# Replacing residues in a minibinder against an HU protein

The surface this binder covers combines helices with strands and their connecting loops, and mixes hydrophobic side chains with many lysines and arginines. It belongs to an HU family DNA-binding protein from Neisseriales.

Target sequence: MMSSPPTVRNLKLLIRNLRTGQHLKLAIFKHLKGKTMKKAELIKHVASHANVTQGQAEDVINALTTAIRDTVRAGGEIALPDLGKFSSTARAARTSRNPRTGETVEVAAKRVPKFSPTTSFKQLLSDK

The binder has 63 residues, forming two helices joined by a loop.

Starting design: SSSVLKAILAVVRYIMYELYLEKIEEVAEEAEEDEAAEEELEELLEELEEVEEQFDKFLEALS

Here is the predicted structure of the unmutated complex.
Amino acid sequence: MMSSPPTVRNLKLLIRNLRTGQHLKLAIFKHLKGKTMKKAELIKHVASHANVTQGQAEDVINALTTAIRDTVRAGGEIALPDLGKFSSTARAARTSRNPRTGETVEVAAKRVPKFSPTTSFKQLLSDK
Amino acid sequence: SSSVLKAILAVVRYIMYELYLEKIEEVAEEAEEDEAAEEELEELLEELEEVEEQFDKFLEALS
Repeated sequence: MMSSPPTVRNLKLLIRNLRTGQHLKLAIFKHLKGKTMKKAELIKHVASHANVTQGQAEDVINALTTAIRDTVRAGGEIALPDLGKFSSTARAARTSRNPRTGETVEVAAKRVPKFSPTTSFKQLLSDK
Repeated sequence: SSSVLKAILAVVRYIMYELYLEKIEEVAEEAEEDEAAEEELEELLEELEEVEEQFDKFLEALS
């Protein structure tokens, strides 16, 4: 019988209640690794559909990931035509309040990754 | 074909996951001793959830 695994929302609740560093980090990694295609499976998938070797597929995936990561880390954007673009978005510095102590906490400005699909890609998916 | 679109979507999803994971790892280490980092971690996890929901919708459309 299938059970419901913890969601990202369930992890957020756990974090809020525990505040333990090493156990928290491990729980987050286990949850996230369980929800995405493993790199090896991705390589096989790409190699099959692109009609290339798995070694060639791996090289392309690695190069693309590095290029996108470096570009986004530098604050730039990289667009894949007819798919979308990878970028970062700024999160403004903000003040939050610790609900257990009532103390004010300042959260620094940071940049987070973003993927923005093109209109043509959204249209293609919606028409199905 | 939908098979090619699924492959492309898998690559895009993988890359987004890697970008978020890198940031989450950094912030999670800081969150051990920093309440501001703990709040940032919660925000990153919420954003990742939104990204995962978007990709789930993309996959459903291709089914």

All structures and outcomes here are computed, and none is confirmed by experiment. Each round makes replacements in the parent, the best design so far, and is compared with it.

## Round 1: E40K

What happens when Glu40, in the binder's second helix, reverses its charge?

Result: The variant ranks lower, and the starting design remains the parent. Neither has a reliably modelled placement on the target, so contacts cannot explain the difference.

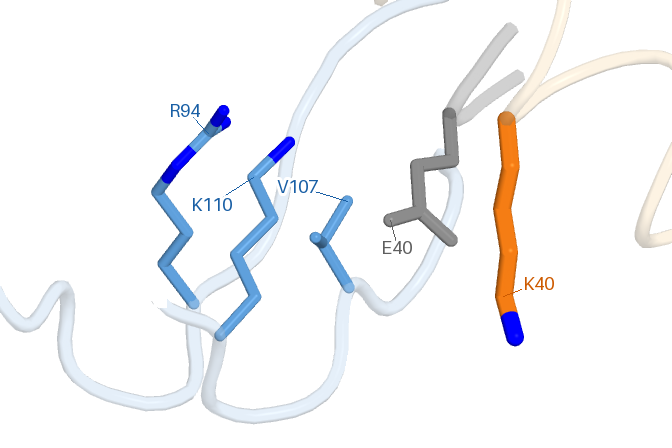
E40K beside target Arg94, Val107 and Lys110, with the old side chain gray, the new one orange and target residues blue. The close-ups each come from a single predicted structure, whose polar contacts are dashed; the text counts only contacts that most of the models share.

## Round 2: D34N

Does it matter if Asp34, in the binder's loop, becomes a neutral amide?

Result: The modelled interface improves greatly, and D34N is carried forward. The binder now settles into a defined position, with Asn34 hydrogen bonding to target Ser96. Asparagine can donate hydrogen bonds as well as accept them, which may help anchor the loop.

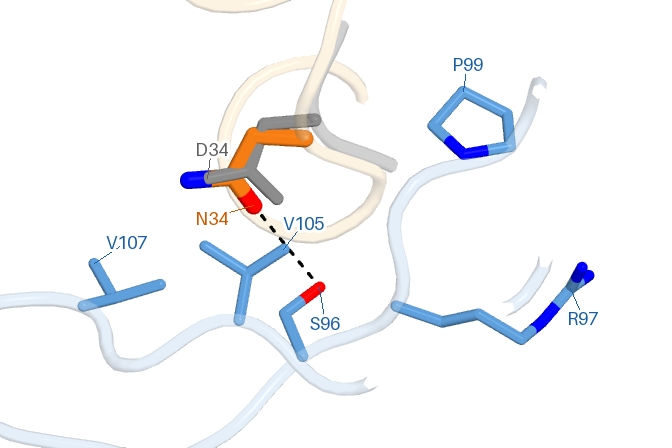
D34N near target Ser96, Arg97 and Val105, with the old binder overlaid on the new pose.

## Round 3: E32Q

What does an acid-to-amide replacement do at binder loop residue Glu32?

Result: The ranking is essentially unchanged, and the parent stays. Glu32 touches and hydrogen bonds to target Gln22, whereas Gln32 rests against Gly21. Binder Glu35 also loses its salt bridge to target Arg97, so neither polar link seems essential.

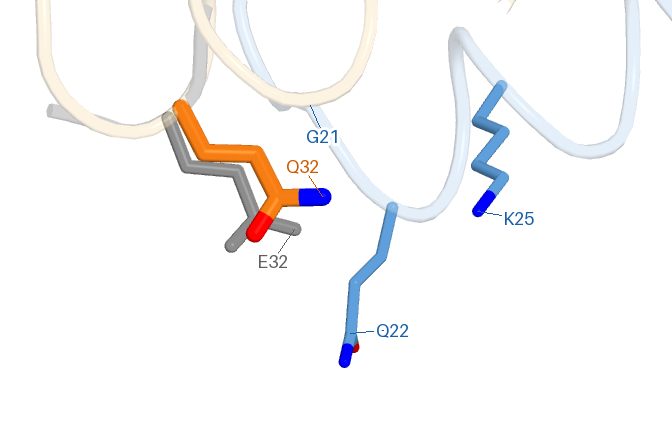
E32Q with target Gly21, Gln22 and Lys25.

## Round 4: Y20L

Can leucine stand in for Tyr20 in the binder's first helix?

Result: Y20L underperforms in silico and is dropped. Tyr20 lies against target Pro113 and Lys114 and hydrogen bonds to the backbone of Phe115. Leucine, with no ring or hydroxyl, keeps only Pro113, suggesting that it covers this strand less well.

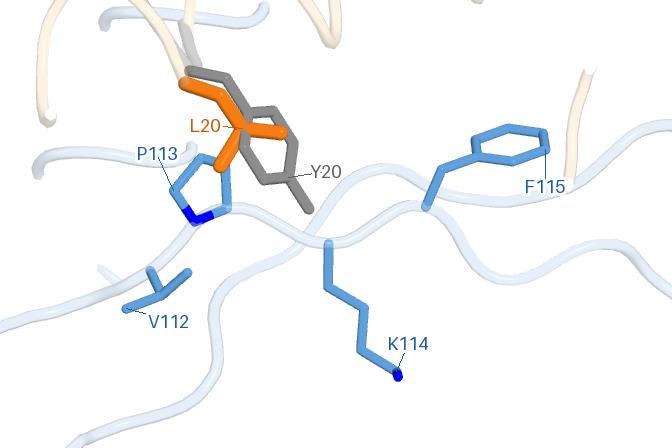
Y20L with target Val112, Pro113, Lys114 and Phe115.

## Round 5: E40M

How does flexible, nonpolar methionine fare in place of binder Glu40?

Result: E40M is superior by the score and joins the parent. It gives up salt bridges to target Arg94 and Lys110 but nestles against Arg91, Lys110 and Val112, while binder Glu26 now pairs with Lys110. Lysine and arginine have long carbon stems, which plausibly offer methionine a hydrophobic surface.

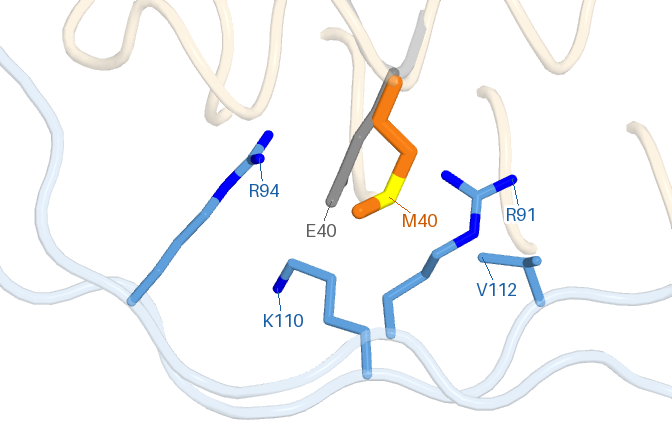
E40M with target Arg91, Arg94, Lys110 and Val112.

## Round 6: Y14D+E25M+L44F

What follows when the first helix gains Asp14 and Met25, and the second gains Phe44?

Result: The combination ranks higher and becomes the parent. The binder shifts, and position 14 moves from target Lys39 and Leu42 to Lys35. Met25 meets target Leu24, Lys25 and Ile28, where glutamate had no lasting partner. Leu44 only grazed target Val112 and Pro113, whereas Phe44 presses against Arg91, Lys110 and Val112. Added hydrophobic contact may help, but this round cannot apportion credit.

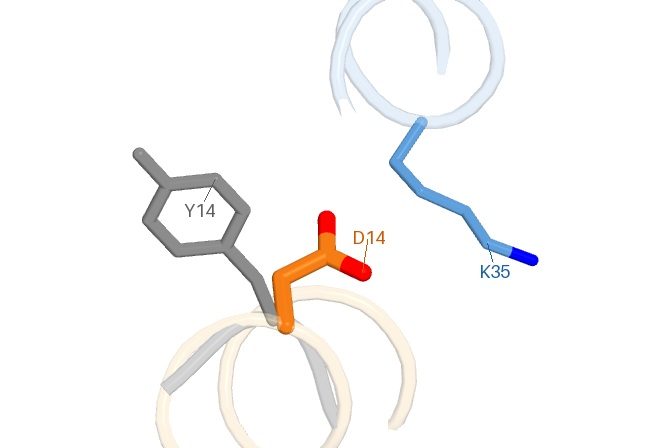
Y14D near target Lys35, with the old binder overlaid on the new pose.

## Round 7: V12A

Can Val12, in the first helix, shrink to alanine?

Result: V12A is predicted to be tolerated, without displacing the parent. Valine touches target Phe86 and Phe115, and alanine only Phe86. Binder Phe58 picks up Phe115, perhaps compensating.

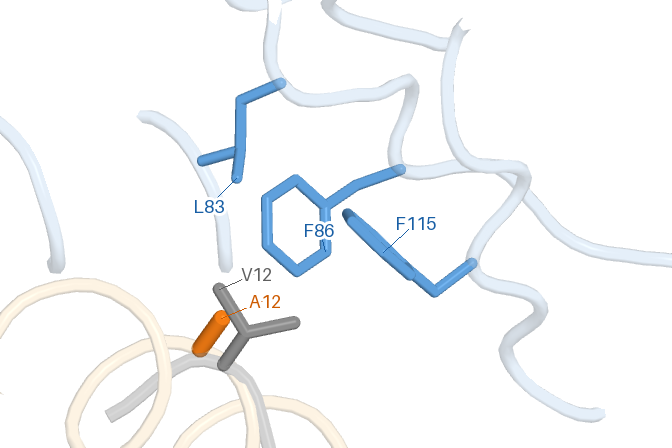
V12A with target Leu83, Phe86 and Phe115.

## Round 8: Y20M

How does methionine compare with the binder's Tyr20?

Result: The modelled interface deteriorates, so tyrosine stays. Both residues touch target Val112 and Pro113, leaving the contacts uninformative. Taken with Y20L, this suggests that a flat ring suits the site better than a nonaromatic chain.

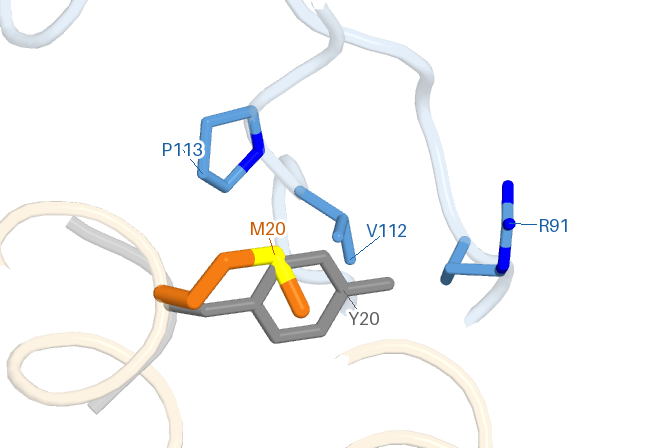
Y20M with target Arg91, Val112 and Pro113.

## Round 9: L21A

What is the effect of trimming Leu21, also in the first helix?

Result: The designs rank about level, and the parent is kept. Alanine still reaches target Ile28, so leucine's extra bulk appears dispensable.

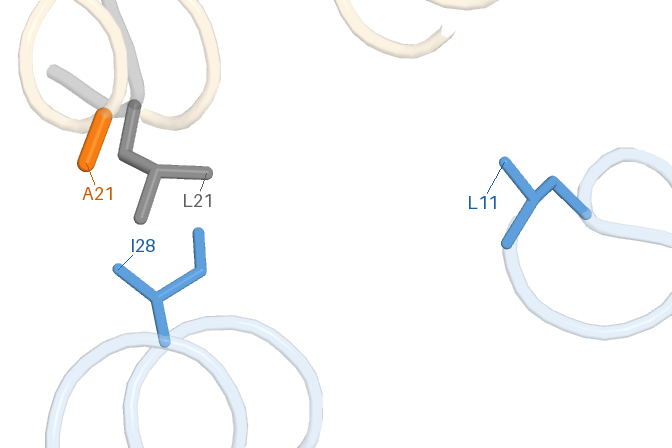
L21A with target Leu11 and Ile28.

## Round 10: M16L+E18G+L48Y

How does the binder respond to Leu16 and Gly18 in its first helix, with Tyr48 in its second?

Result: This set is far inferior by the score and is discarded. Leu16 keeps methionine's partners, target Phe86, Pro113, Lys114 and Phe115. Gly18 loses glutamate's salt bridges to target Arg69 and Arg73, and glycine tends to destabilize helices. Position 48 leaves target Val8 for His31 and Leu32. Gly18 is a plausible cause, but is not tested alone.

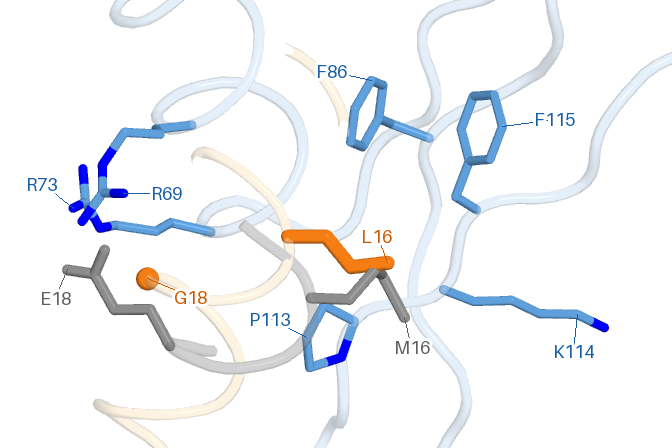
M16L and E18G with target Arg69, Arg73, Phe86 and Pro113 through Phe115.

## Round 11: V4Y+I8F+M40Y

What do aromatic rings do at binder positions 4, 8 and 40, spread across both helices?

Result: The variant ranks much lower, and the parent stands. Tyr4 only brushes target His45, against which valine sat. Phe8 adds target Leu80 to isoleucine's Leu83 contact, while Tyr40 keeps Arg94 and Val107 but loses Lys110. The rings may fit poorly, though none can be singled out.

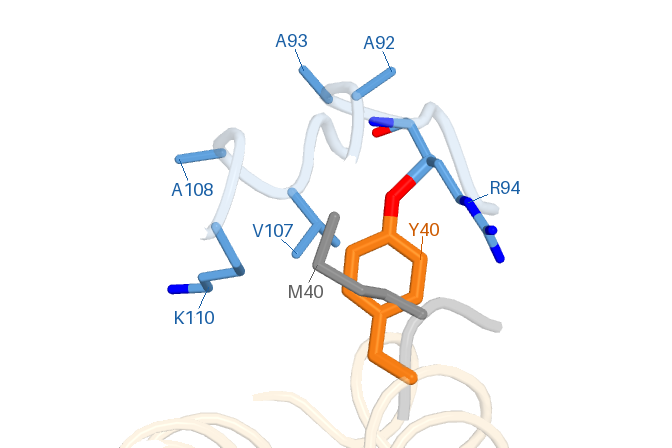
M40Y among target Arg94, Val107, Lys110 and their neighbors.

## Round 12: F44L

What if binder Phe44 alone reverts to leucine?

Result: The reversion is predicted to be damaging, so Phe44 stays. Leucine loses target Lys110 and scarcely reaches Arg91 and Val112. This isolates a benefit of phenylalanine, whose broad ring probably fills the space better.

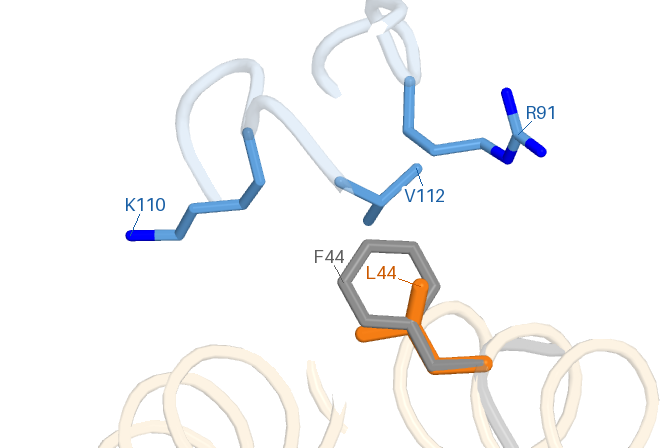
F44L with target Arg91, Lys110 and Val112.

## Round 13: L19A

How does shortening Leu19, in the first helix, affect the design?

Result: L19A is inferior by the score and is set aside. Leucine spans target Arg69, Val72 and Pro113, linking a helix to a strand, while alanine reaches only Pro113. Binder Glu18 also loses its salt bridge to Arg73, although Glu22 gains one to Arg69. Side-chain reach seems to matter here.

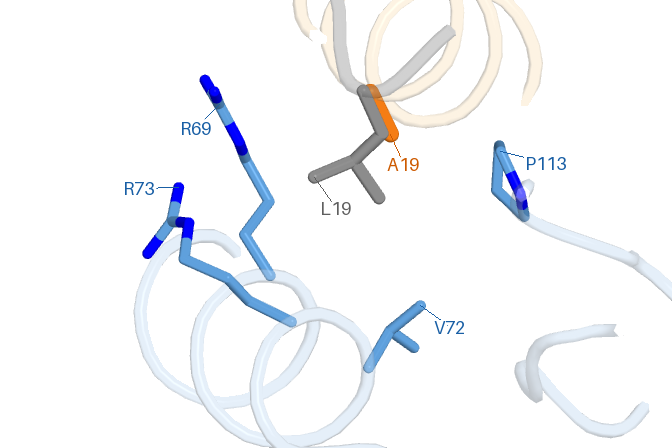
L19A with target Arg69, Val72, Arg73 and Pro113.

## Round 14: A7W+A36F+F44W

What comes of enlarging Ala7 in the first helix, together with Ala36 and Phe44 in the second?

Result: The trio underperforms in silico and is not kept. The binder shifts, and Trp7 adds target Glu41 and His45 to alanine's Leu42 contact. Position 36 leaves target Arg94, Thr95 and Glu106 for Asn98 and Val105, while position 44 trades Arg91 for Pro113. Binder Glu18 loses its arginine pairings, so the combined bulk may pull useful contacts apart.

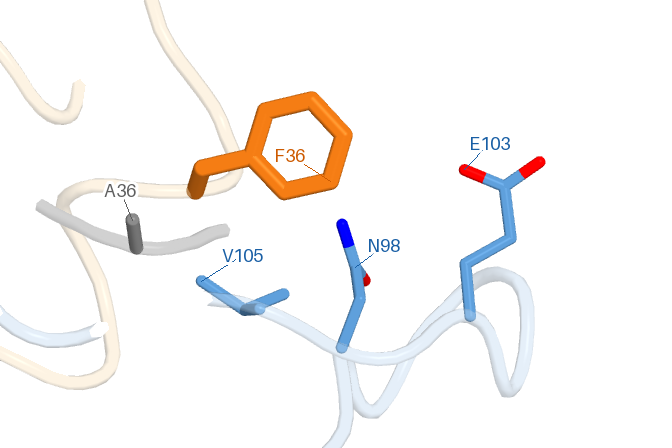
A36F near target Asn98, Glu103 and Val105, with the old binder overlaid on the new pose.

## Round 15: E39Y

How does tyrosine fare in place of Glu39 in the second helix?

Result: The modelled interface deteriorates sharply, and the parent remains. Glutamate hardly meets target Arg94, whereas tyrosine lies against Asn98 and Val105. Elsewhere, binder Glu18 parts from target Arg69 and Arg73, and binder Lys23 from Arg111. The local gain apparently comes at the expense of distant contacts.

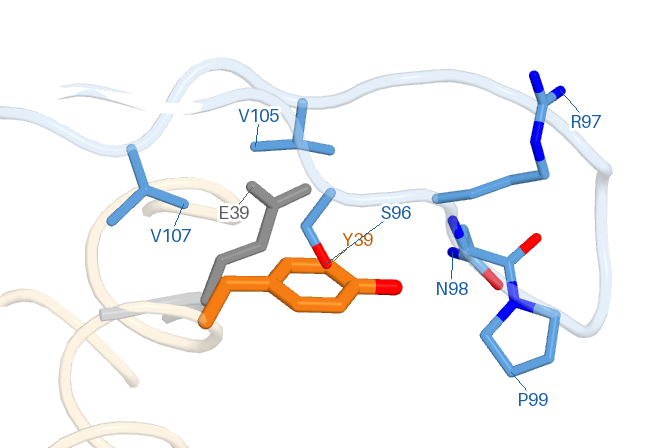
E39Y near target Asn98 and Val105, with the old binder overlaid on the new pose.

## Round 16: A7K

What does a long, positive side chain do in place of binder Ala7?

Result: A7K ranks far lower and is dropped. Alanine sits against target Leu42, but with lysine the binder has no dependable placement. Crowding or repulsion from nearby target lysines could be responsible, though no contacts are available to tell.

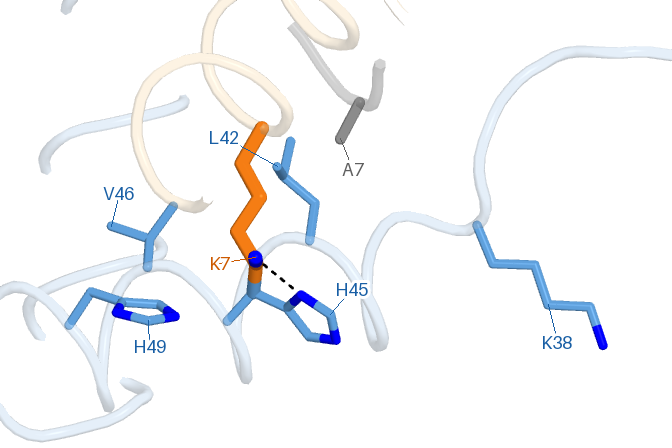
A7K with target Lys38, Leu42, His45, Val46 and His49.

## What this target wants from a binder

The best design comes from round 6 and carries Y14D+E25M+D34N+E40M+L44F. It ranks far above the start, with a confidently modelled interface.

Final design: SSSVLKAILAVVRDIMYELYLEKIMEVAEEAEENEAAEEMLEEFLEELEEVEEQFDKFLEALS

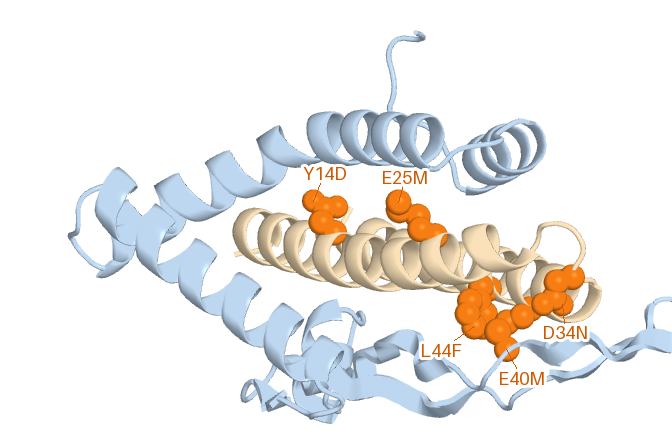
The final complex, with the target pale blue, the binder pale orange and side chains that differ from the start as orange spheres.

The predictions favor asparagine at binder position 34, which finally sits by target Val105 and hydrogen bonds to the backbone of Glu106. Along the target's strands they favor methionine at 40, against Arg94, Val107 and Lys110, and phenylalanine at 44, against Arg91, Lys110 and Val112. Even this basic surface seems to reward nonpolar packing.

In the first helix, they favor leucine at 19, reaching target Val72 and Pro113, aromatic tyrosine at 20, and small alanine at 7. Glu18 also looks worth keeping, since several lower-ranked variants lose its pairing with target Arg69 or Arg73. Asp14 and Met25 are supported only as part of a combination, while positions 12 and 21 each tolerate alanine.

The predictions argue against lysine at 7 or 40, tyrosine at 39, smaller side chains at 19, 20 or 44, and the tested sets of added bulky rings, whose new contacts come with losses elsewhere.